Shaping a nanobody against YtxJ

A phenylalanine sits on a loop of YtxJ, a bacillithiol system redox-active protein from Bacteroidota, and our starting nanobody gathers aromatic and aliphatic side chains around its ring. Every structure and outcome here reflects a computed view of the interface, and none was measured in a lab.

The target sequence: MNWKHLTTLDELEQAREQSFNHPVLFFKHSTTCSISRTALDRLERNWATGQVPDLEAFFIDLKRFRDVSNAVAEQMGVAHESPQAIVIQQGKVVYHASHFSIDWSDLLRAARTGVKN

The starting nanobody: QVQLQESGGGLVQAGGSLRLSCAASGRTSGLYIVGWFRQAPGKEREFVATVNWRGGSTVYADFVKGRFTLSRDNAKNMVYLQMNSLKPEDTAVYYCGALLLVDPDDPDDLDVYWGQGTQVTVSS

Co-folded model of the target and the binder:
């Protein structure tokens, strides 16, 4: 799995602009949170075994890059949680989930269609 | 540390109903999210429904919306799953799971606890 790490607000804006070309995933990870590690491992396993046409995946280490994590919440209108997965298409959130509710099948469906509002 | 105890599983015919209960005990003041999960033979454990303990908001997996209802009793530290219109594919071990705050000053630092599971079998 090829995570692209977001460490600056400029990188976040560039990633958001890419959502007009293909679906974009933001994953917020807390390095001190065991459930965040478990959710990340589950996503990585499913990515390796599933077909993901052109979903671009961005990783946010929220303990190191709090400003980027806060900007995601502000710009996407999704209250901050960790772990949290957010998928956007054409600048709009098409999926978000946190903790236990992060589900690969739901995420993939939203990324493929871009229309389950 | 918190302990979770499930009950209410059993054998039921397709179209029937069951009500699962989860009792939380121990250090329950840190409860953040509590919910239900299931694991069928040969499959990974999957999310069913959760409630945010403070605000009471619920989240359901797409496959169970409309058939299952999650409710809670904060005074008794109980969470319930009312399961209606049951199908054979709902057959699984159902687990209660909880997230607890490890540090009240760091809401991004959570631990997970699991119950022992209760078997639900739906016959055709």
């Amino acid at each position: 799995m090829n995570w692209k790490h977001l460490t600056t607000l400029d990188e976040l804006e560039q990633a958001r602009e890419q959502s007009f070309n293909h679906p974009v995933l933001f994953f917020k990870h807390s390095t001190t949170c065991s459930i965040s590690r478990t959710a990340l491992d589950r996503l990585e396993r499913n990515w390796a075994t599933g077909q993901v046409p052109d979903l671009e995946a961005f990783f946010i280490d929220l303990k190191r890059f709090r400003d980027v994590s806060n900007a995601v919440a502000e710009q996407m209108g999704v209250a901050h949680e960790s772990p949290q997965a957010i998928v956007i298409q054409q600048g709009k959130v098409v999926y978000h989930a946190s903790h236990f509710s992060i589900d690969w099948s739901d995420l993939l469906r939203a990324a493929r269609t871009g229309v389950k509002n | 540390q918190v302990q979770l105890q499930e009950s209410g599983g059993g054998l039921v015919q397709a179209g029937g109903s069951l009500r699962l209960s989860c009792a939380a005990s121990g250090r329950t003041s840190g409860l953040y999210i509590v919910g239900w999960f299931r694991q069928a033979p040969g499959k990974e454990r999957e999310f069913v429904a959760t409630v945010n303990w403070r605000g009471g908001s619920t989240v359901y997996a797409d496959f169970v919306k409309g058939r299952f209802t999650l409710s809670r009793d904060n005074a008794k530290n109980m969470v319930y799953l009312q399961m209606n219109s049951l199908k054979p594919e709902d057959t699984a071990v159902y687990y209660c799971g909880a997230l607890l705050l490890v540090d009240p000053d760091d809401p991004d630092d959570l631990d997970v606890y699991w119950g022992q599971g209760t078997q639900v079998t739906v016959s055709s």

Residues are numbered sequentially along each chain, without an antibody numbering scheme. That ring is the target's Phe100, met by binder Ile33 in CDR1, Thr50 in CDR2, Leu99 and Val112 in CDR3, and the framework's Phe37, Phe47 and Trp114. CDR3 also reaches a polar patch around target Lys63, Arg66 and Ser82. Each variant is built from the best design so far, the incumbent, and compared with it.

The first variant makes the substitution D108N in CDR3. Binder Asp108 forms a salt bridge with target Arg66, hydrogen bonds with His80 and Ser82, and a backbone hydrogen bond with Ser30, while resting against Leu62. The change is predicted to weaken binding sharply, and no reliable pose emerges. Asparagine is nearly the same size but neutral, which suggests that the charge matters.

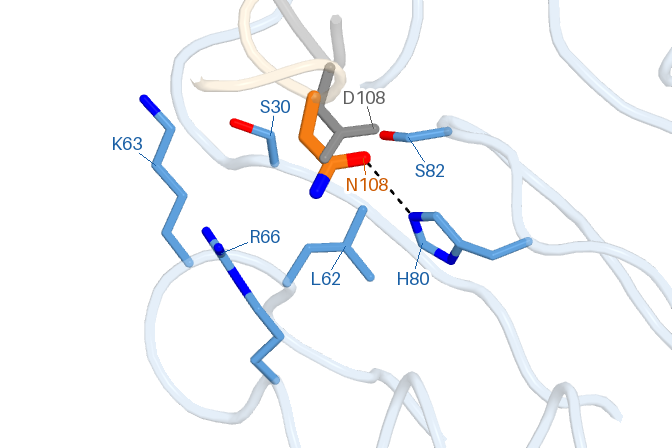
D108N near target Ser30, Arg66, His80 and Ser82, with the old side chain in gray, the new one in orange and target residues in blue. Throughout, dashed lines are the polar contacts of just the one model drawn; the description keeps to bonds found in a majority of the models.

Next come Y32L and D111N. Binder Tyr32, in CDR1, lies against target His99, while Asp111 in CDR3 has no steady partner. The pair is predicted to destabilize the complex. The binder cannot be placed with confidence, so the contacts offer no explanation, and either substitution could be responsible.

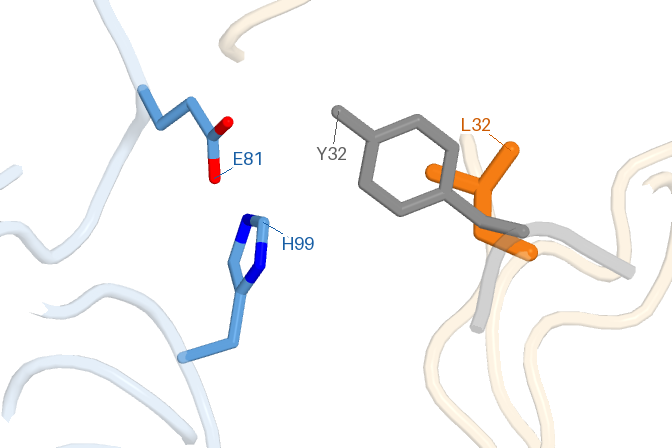
Y32L beside target Glu81 and His99.

L110Q and V112I both alter CDR3, where Leu110 only grazes target Cys33, Ser34, Ile35, Ser82 and His99, and Val112 touches Phe100. Together they are predicted to strengthen binding greatly, and this variant becomes the incumbent. Gln110 pairs its backbone with those of target Thr32 and Ser34, contacts Cys33 and hydrogen bonds to the backbone of Ser82. Ile112 meets target Ile35 and adds a backbone hydrogen bond with Ser34.

Elsewhere, binder Tyr32 gains a hydrogen bond to target His99 and binder Asp106 a salt bridge to Arg66, though binder Asp62 loses its bridge to Arg109. CDR3 probably now sits more snugly along the target loop, but the credit cannot be divided between the substitutions.

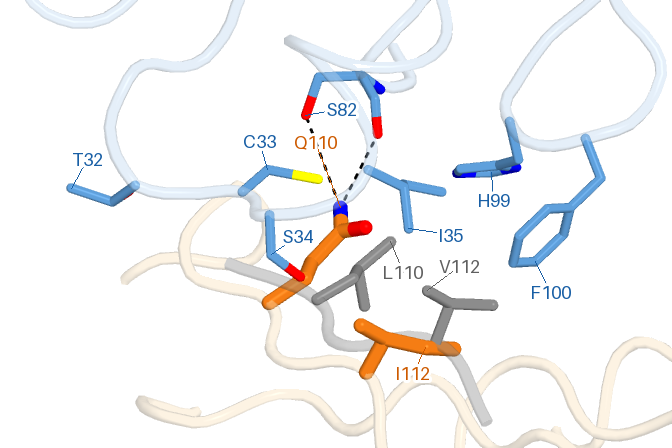
L110Q and V112I with target Thr32, Cys33, Ser34, Ile35, Ser82 and Phe100.

Q110K replaces the new glutamine, which engages target Thr32, Cys33, Ser34 and Ser82. Lysine is predicted to stabilize the complex further and joins Ile112 in the incumbent. It keeps the glutamine's contacts and adds a hydrogen bond to Ser82, plausibly because its longer side chain brings a donor within reach. Binder Tyr32 meanwhile leaves target His99 to hydrogen bond with Glu81, and binder Asp106 loses its bridge to Arg66.

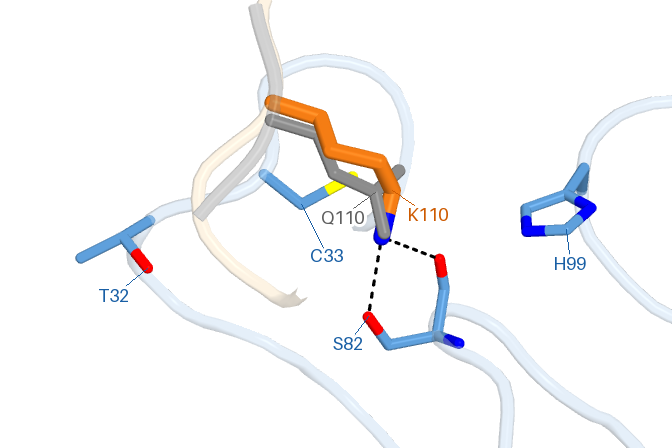
Q110K among target Thr32, Cys33, Ser82 and His99.

The following variant combines D109N with K110F. Binder Asp109 touches and hydrogen bonds to target Thr32 and forms a salt bridge with Lys63, while Lys110 links the Thr32 loop to Ser82. This is predicted to weaken binding severely, leaving no trustworthy pose. Losing the acid could hurt, as could putting a bulky, nonpolar ring where a hydrogen bond donor sat.

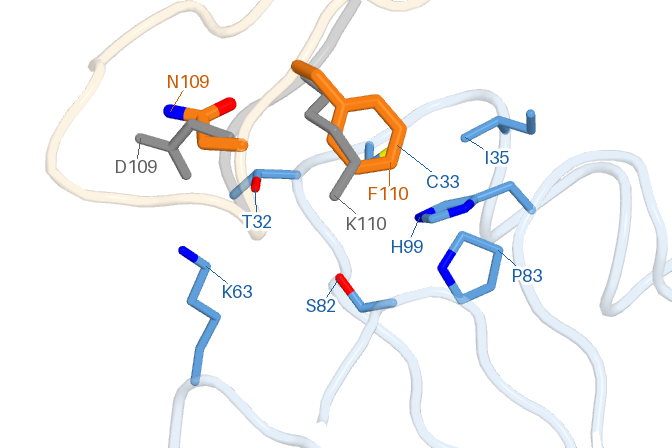
K110F and D109N near target Thr32, Cys33, Lys63 and Ser82.

I112T changes a CDR3 residue that, in the incumbent, nestles against target Ile35 and Phe100 and makes a backbone hydrogen bond with Ser34. Threonine is predicted to destabilize the complex markedly. It retains Ser34 and Phe100 but lets go of Ile35, and binder Asp108 and Lys110 lose their backbone hydrogen bonds with target Thr32. Isoleucine's hydrophobic bulk seems to help seat the neighboring loop residues.

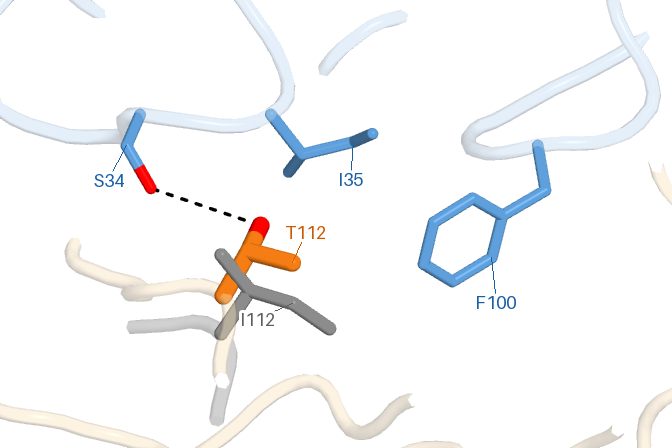
I112T beside target Ser34, Ile35 and Phe100.

L99S arrives with D109T. Binder Leu99 rests on target Ile35 and Phe100, and Asp109 engages Thr32 and Lys63. The combination is predicted to weaken binding by a wide margin. Ser99 keeps only Ile35, and Thr109 holds Thr32 without the salt bridge. Either loss may contribute, and some new packing elsewhere apparently fails to compensate.

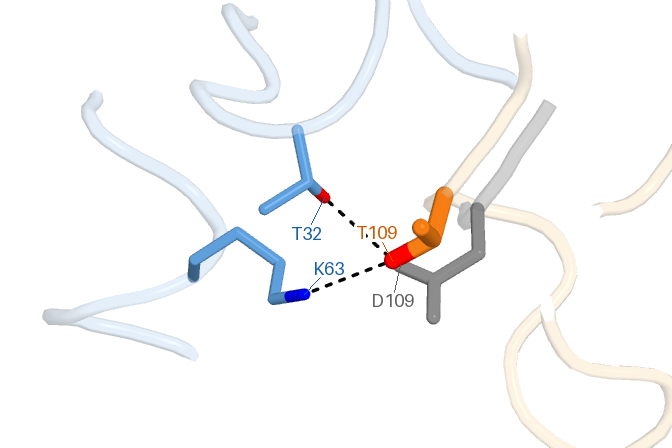
D109T with target Thr32 and Lys63.

Y32F and D108I replace the binder tyrosine bonded to target Glu81 and the aspartate anchored at Arg66, His80 and Ser82. The variant is predicted to destabilize the complex greatly, and its pose is uncertain. Isoleucine cannot supply the aspartate's polar interactions, which fits the D108N result, although the missing tyrosine hydroxyl may also count.

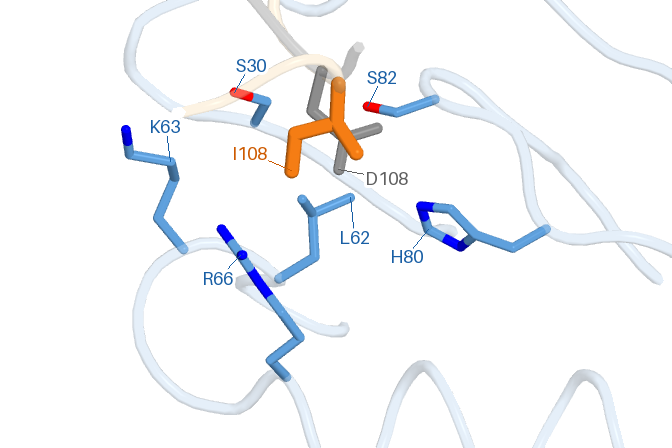
D108I amid target Ser30, Leu62, Arg66, His80 and Ser82.

Within CDR3, D106Y and I112W change the binder's Asp106, which pairs with target Lys63, and Ile112, which lies against Ile35 and Phe100. These substitutions are predicted to weaken binding drastically. With no dependable pose, the reasons are guesses: tyrosine removes a complementary charge, and tryptophan may be too large for the isoleucine's space.

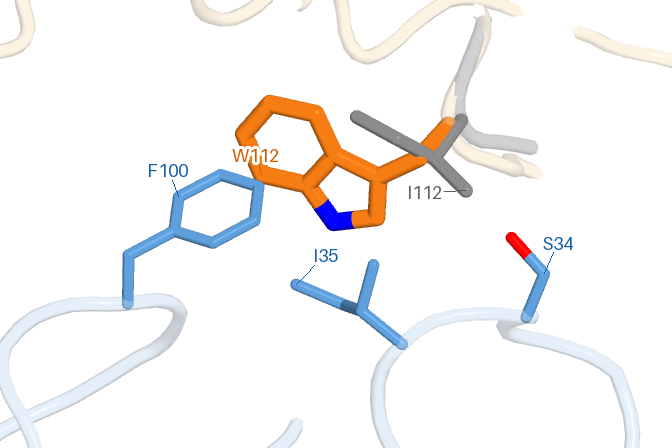
I112W laid onto the earlier design's pose, with target Ser34, Ile35 and Phe100.

L99T and D109F return to the binder leucine on target Ile35 and Phe100 and the aspartate at Thr32 and Lys63. The pairing is predicted to destabilize the complex substantially. Thr99 merely brushes the leucine's partners, and Phe109 leans on Thr32 without the hydrogen bond or salt bridge. Thinner packing and lost polar contacts are both plausible causes.

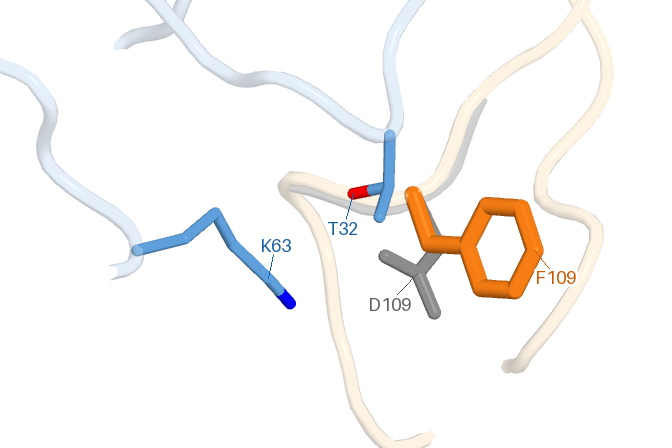
D109F next to target Thr32 and Lys63.

Another variant carries Y32M and L99A, at binder positions that contact target Glu81 and the Ile35 and Phe100 patch, respectively. It is predicted to weaken binding considerably. Met32 finds no lasting partner, Ala99 touches only Phe100, and binder Asp108 and Lys110 lose their backbone bonds with target Thr32. The effect appears to spread along CDR3.

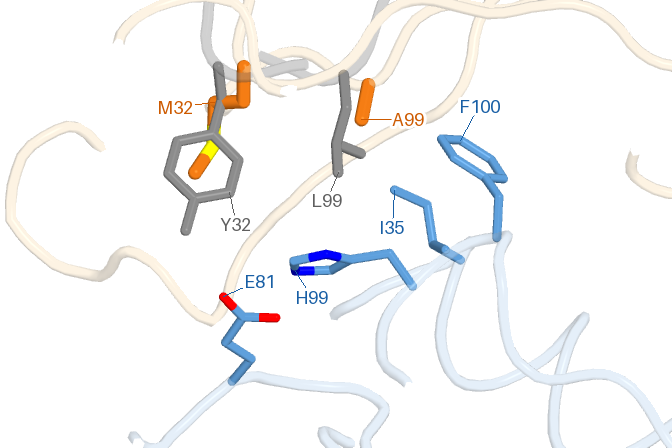
L99A and Y32M with target Ile35, Glu81, His99 and Phe100.

Y32F and L99F put phenylalanine in place of the same tyrosine, at target Glu81, and the same leucine, at Ile35 and Phe100. The rings are predicted to destabilize the complex strongly. Phe32 meets target Ile35 and His99, and Phe99 meets Ser34, Ile35 and Phe100, but the Glu81 bond is gone and binder Ile112 loses Ile35. The added packing may come at the expense of better-fitting contacts.

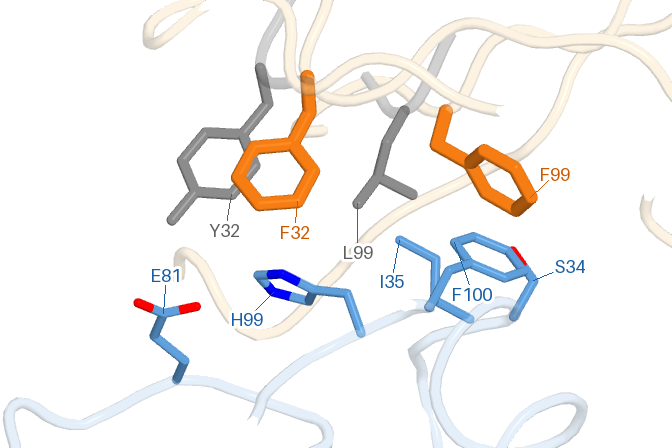
L99F and Y32F among target Ser34, Ile35, Glu81, His99 and Phe100.

With Y32A and L99A, alanine replaces both the binder's link to target Glu81 and its leucine on Ile35 and Phe100. The double substitution is predicted to weaken binding greatly. Ala32 has no steady contact, Ala99 scarcely reaches Ile35, and binder Lys110 loses hydrogen bonds with target Thr32 and Ser82. Leucine may fit better than smaller or larger residues, but position 99 has not been changed alone.

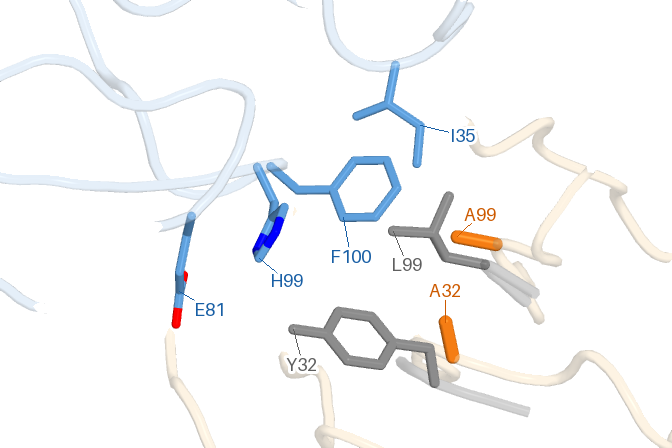
L99A and Y32A near target Ile35, Glu81, His99 and Phe100.

I33L rearranges a CDR1 side chain that touches target His99 and Phe100. It is predicted to leave binding essentially unchanged, so the incumbent stays. Leu33 keeps His99, both it and binder Leu99 lose Phe100, and binder Asp106 regains its bridge to target Arg66. These shifts may roughly cancel.

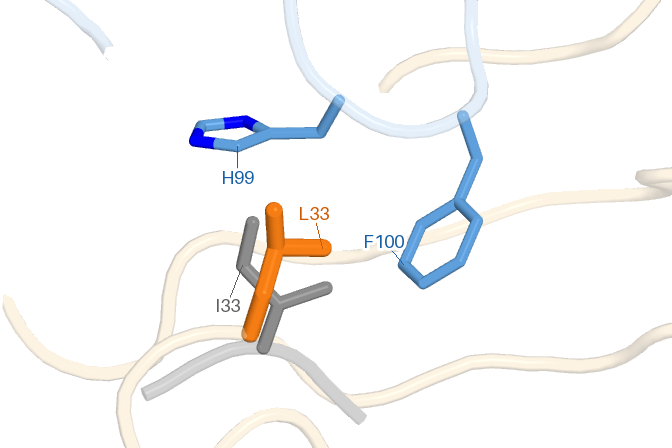
I33L beside target His99 and Phe100.

Y32W and D108G alter the binder tyrosine at target Glu81 and the aspartate held by Ser30, Thr32, Arg66, His80 and Ser82. The variant is predicted to destabilize the complex severely, with no convincing placement of the binder. Glycine offers no side chain to that polar site, in keeping with the other replacements of Asp108, though tryptophan's share is unknown.

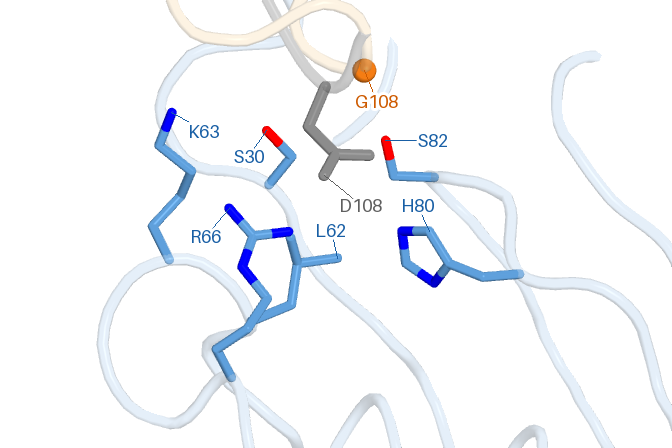
D108G laid onto the earlier design's pose, with target Ser30, Arg66, His80 and Ser82.

I33V shortens the binder isoleucine lying against target His99 and Phe100. Predicted stability is about the same, and Ile33 is retained. Val33 keeps Phe100, while binder Leu99 picks up His99. Taken with I33L, this suggests that the position accepts similar aliphatic side chains.

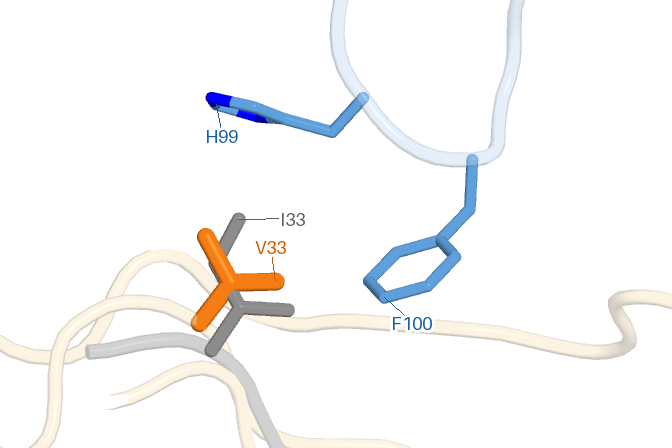
I33V with target His99 and Phe100.

N52Y in CDR2 and L100I in CDR3 change binder residues that have no steady contact with the target. The pair is predicted to strengthen binding and is carried into the incumbent. Tyr52 both rests against and hydrogen bonds to target His99, whereas Ile100 still has no partner and binder Leu99 loses target Phe100. The tyrosine's reach offers a likely explanation, but an indirect effect of Ile100 cannot be excluded.

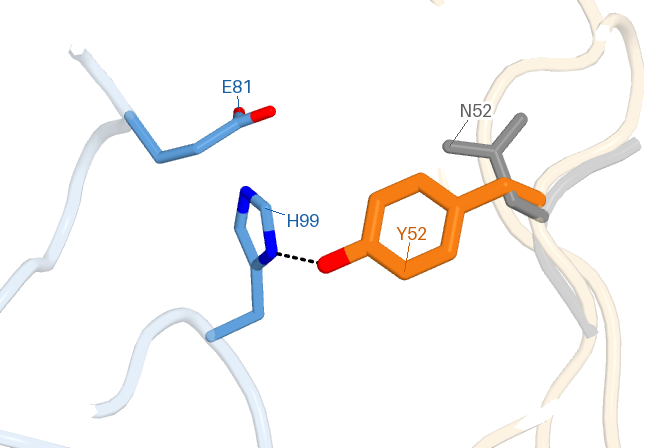
N52Y near target Glu81 and His99.

I112S swaps the CDR3 isoleucine that contacts target Ile35 and Phe100 and makes a backbone bond with Ser34. Serine is predicted to weaken binding sharply. It only skims Ser34 and Phe100, and new contacts between binder Tyr52 and target Glu81 do not make up the difference. Like threonine, it seems too small and polar for this hydrophobic patch.

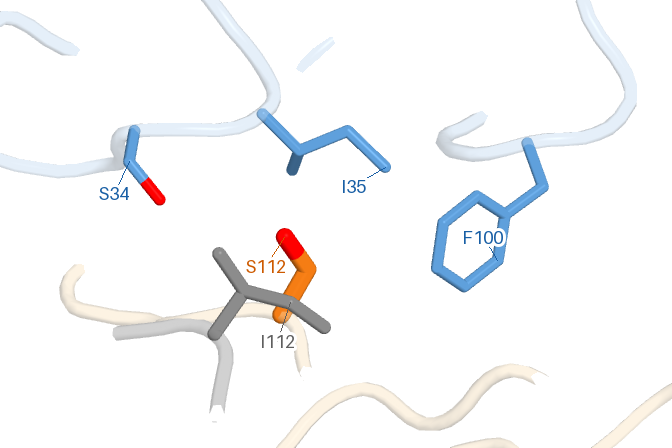
I112S beside target Ser34, Ile35 and Phe100.

The best design overall carries N52Y, L100I, L110K and V112I, and is predicted to bind far more strongly than the starting nanobody.

Its sequence: QVQLQESGGGLVQAGGSLRLSCAASGRTSGLYIVGWFRQAPGKEREFVATVYWRGGSTVYADFVKGRFTLSRDNAKNMVYLQMNSLKPEDTAVYYCGALILVDPDDPDDKDIYWGQGTQVTVSS

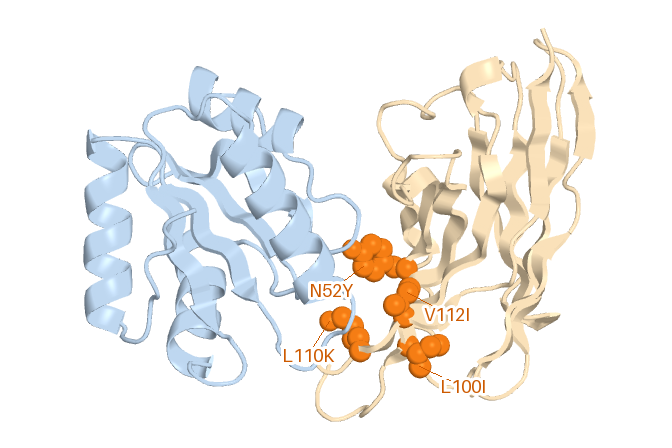
The final complex, with the target in pale blue, the binder in pale orange and side chains that differ from the start as orange spheres.

The predictions favor a binder whose CDR3 lies closely along target Thr32 to Ile35. They favor aspartate at binder position 108, facing target Arg66, His80 and Ser82, and a long hydrogen bond donor at 110 to reach Ser82, with lysine ahead of glutamine. At 112 they favor isoleucine, spanning target Ile35 and Phe100. Around target His99 and Phe100, the preferred design keeps its framework aromatics and an aliphatic residue at 33, where isoleucine, leucine and valine fare alike.

Support for the binder's tyrosines at 32 and 52, leucine at 99, and aspartates at 106 and 109 is less direct, because those positions changed only in combination. What the predictions most clearly advise against is removing the charge at 108 or putting a small polar residue at 112. Large aromatic rings at 99, 106, 109, 110 or 112 also deserve caution, since every variant carrying one is predicted to bind far more weakly.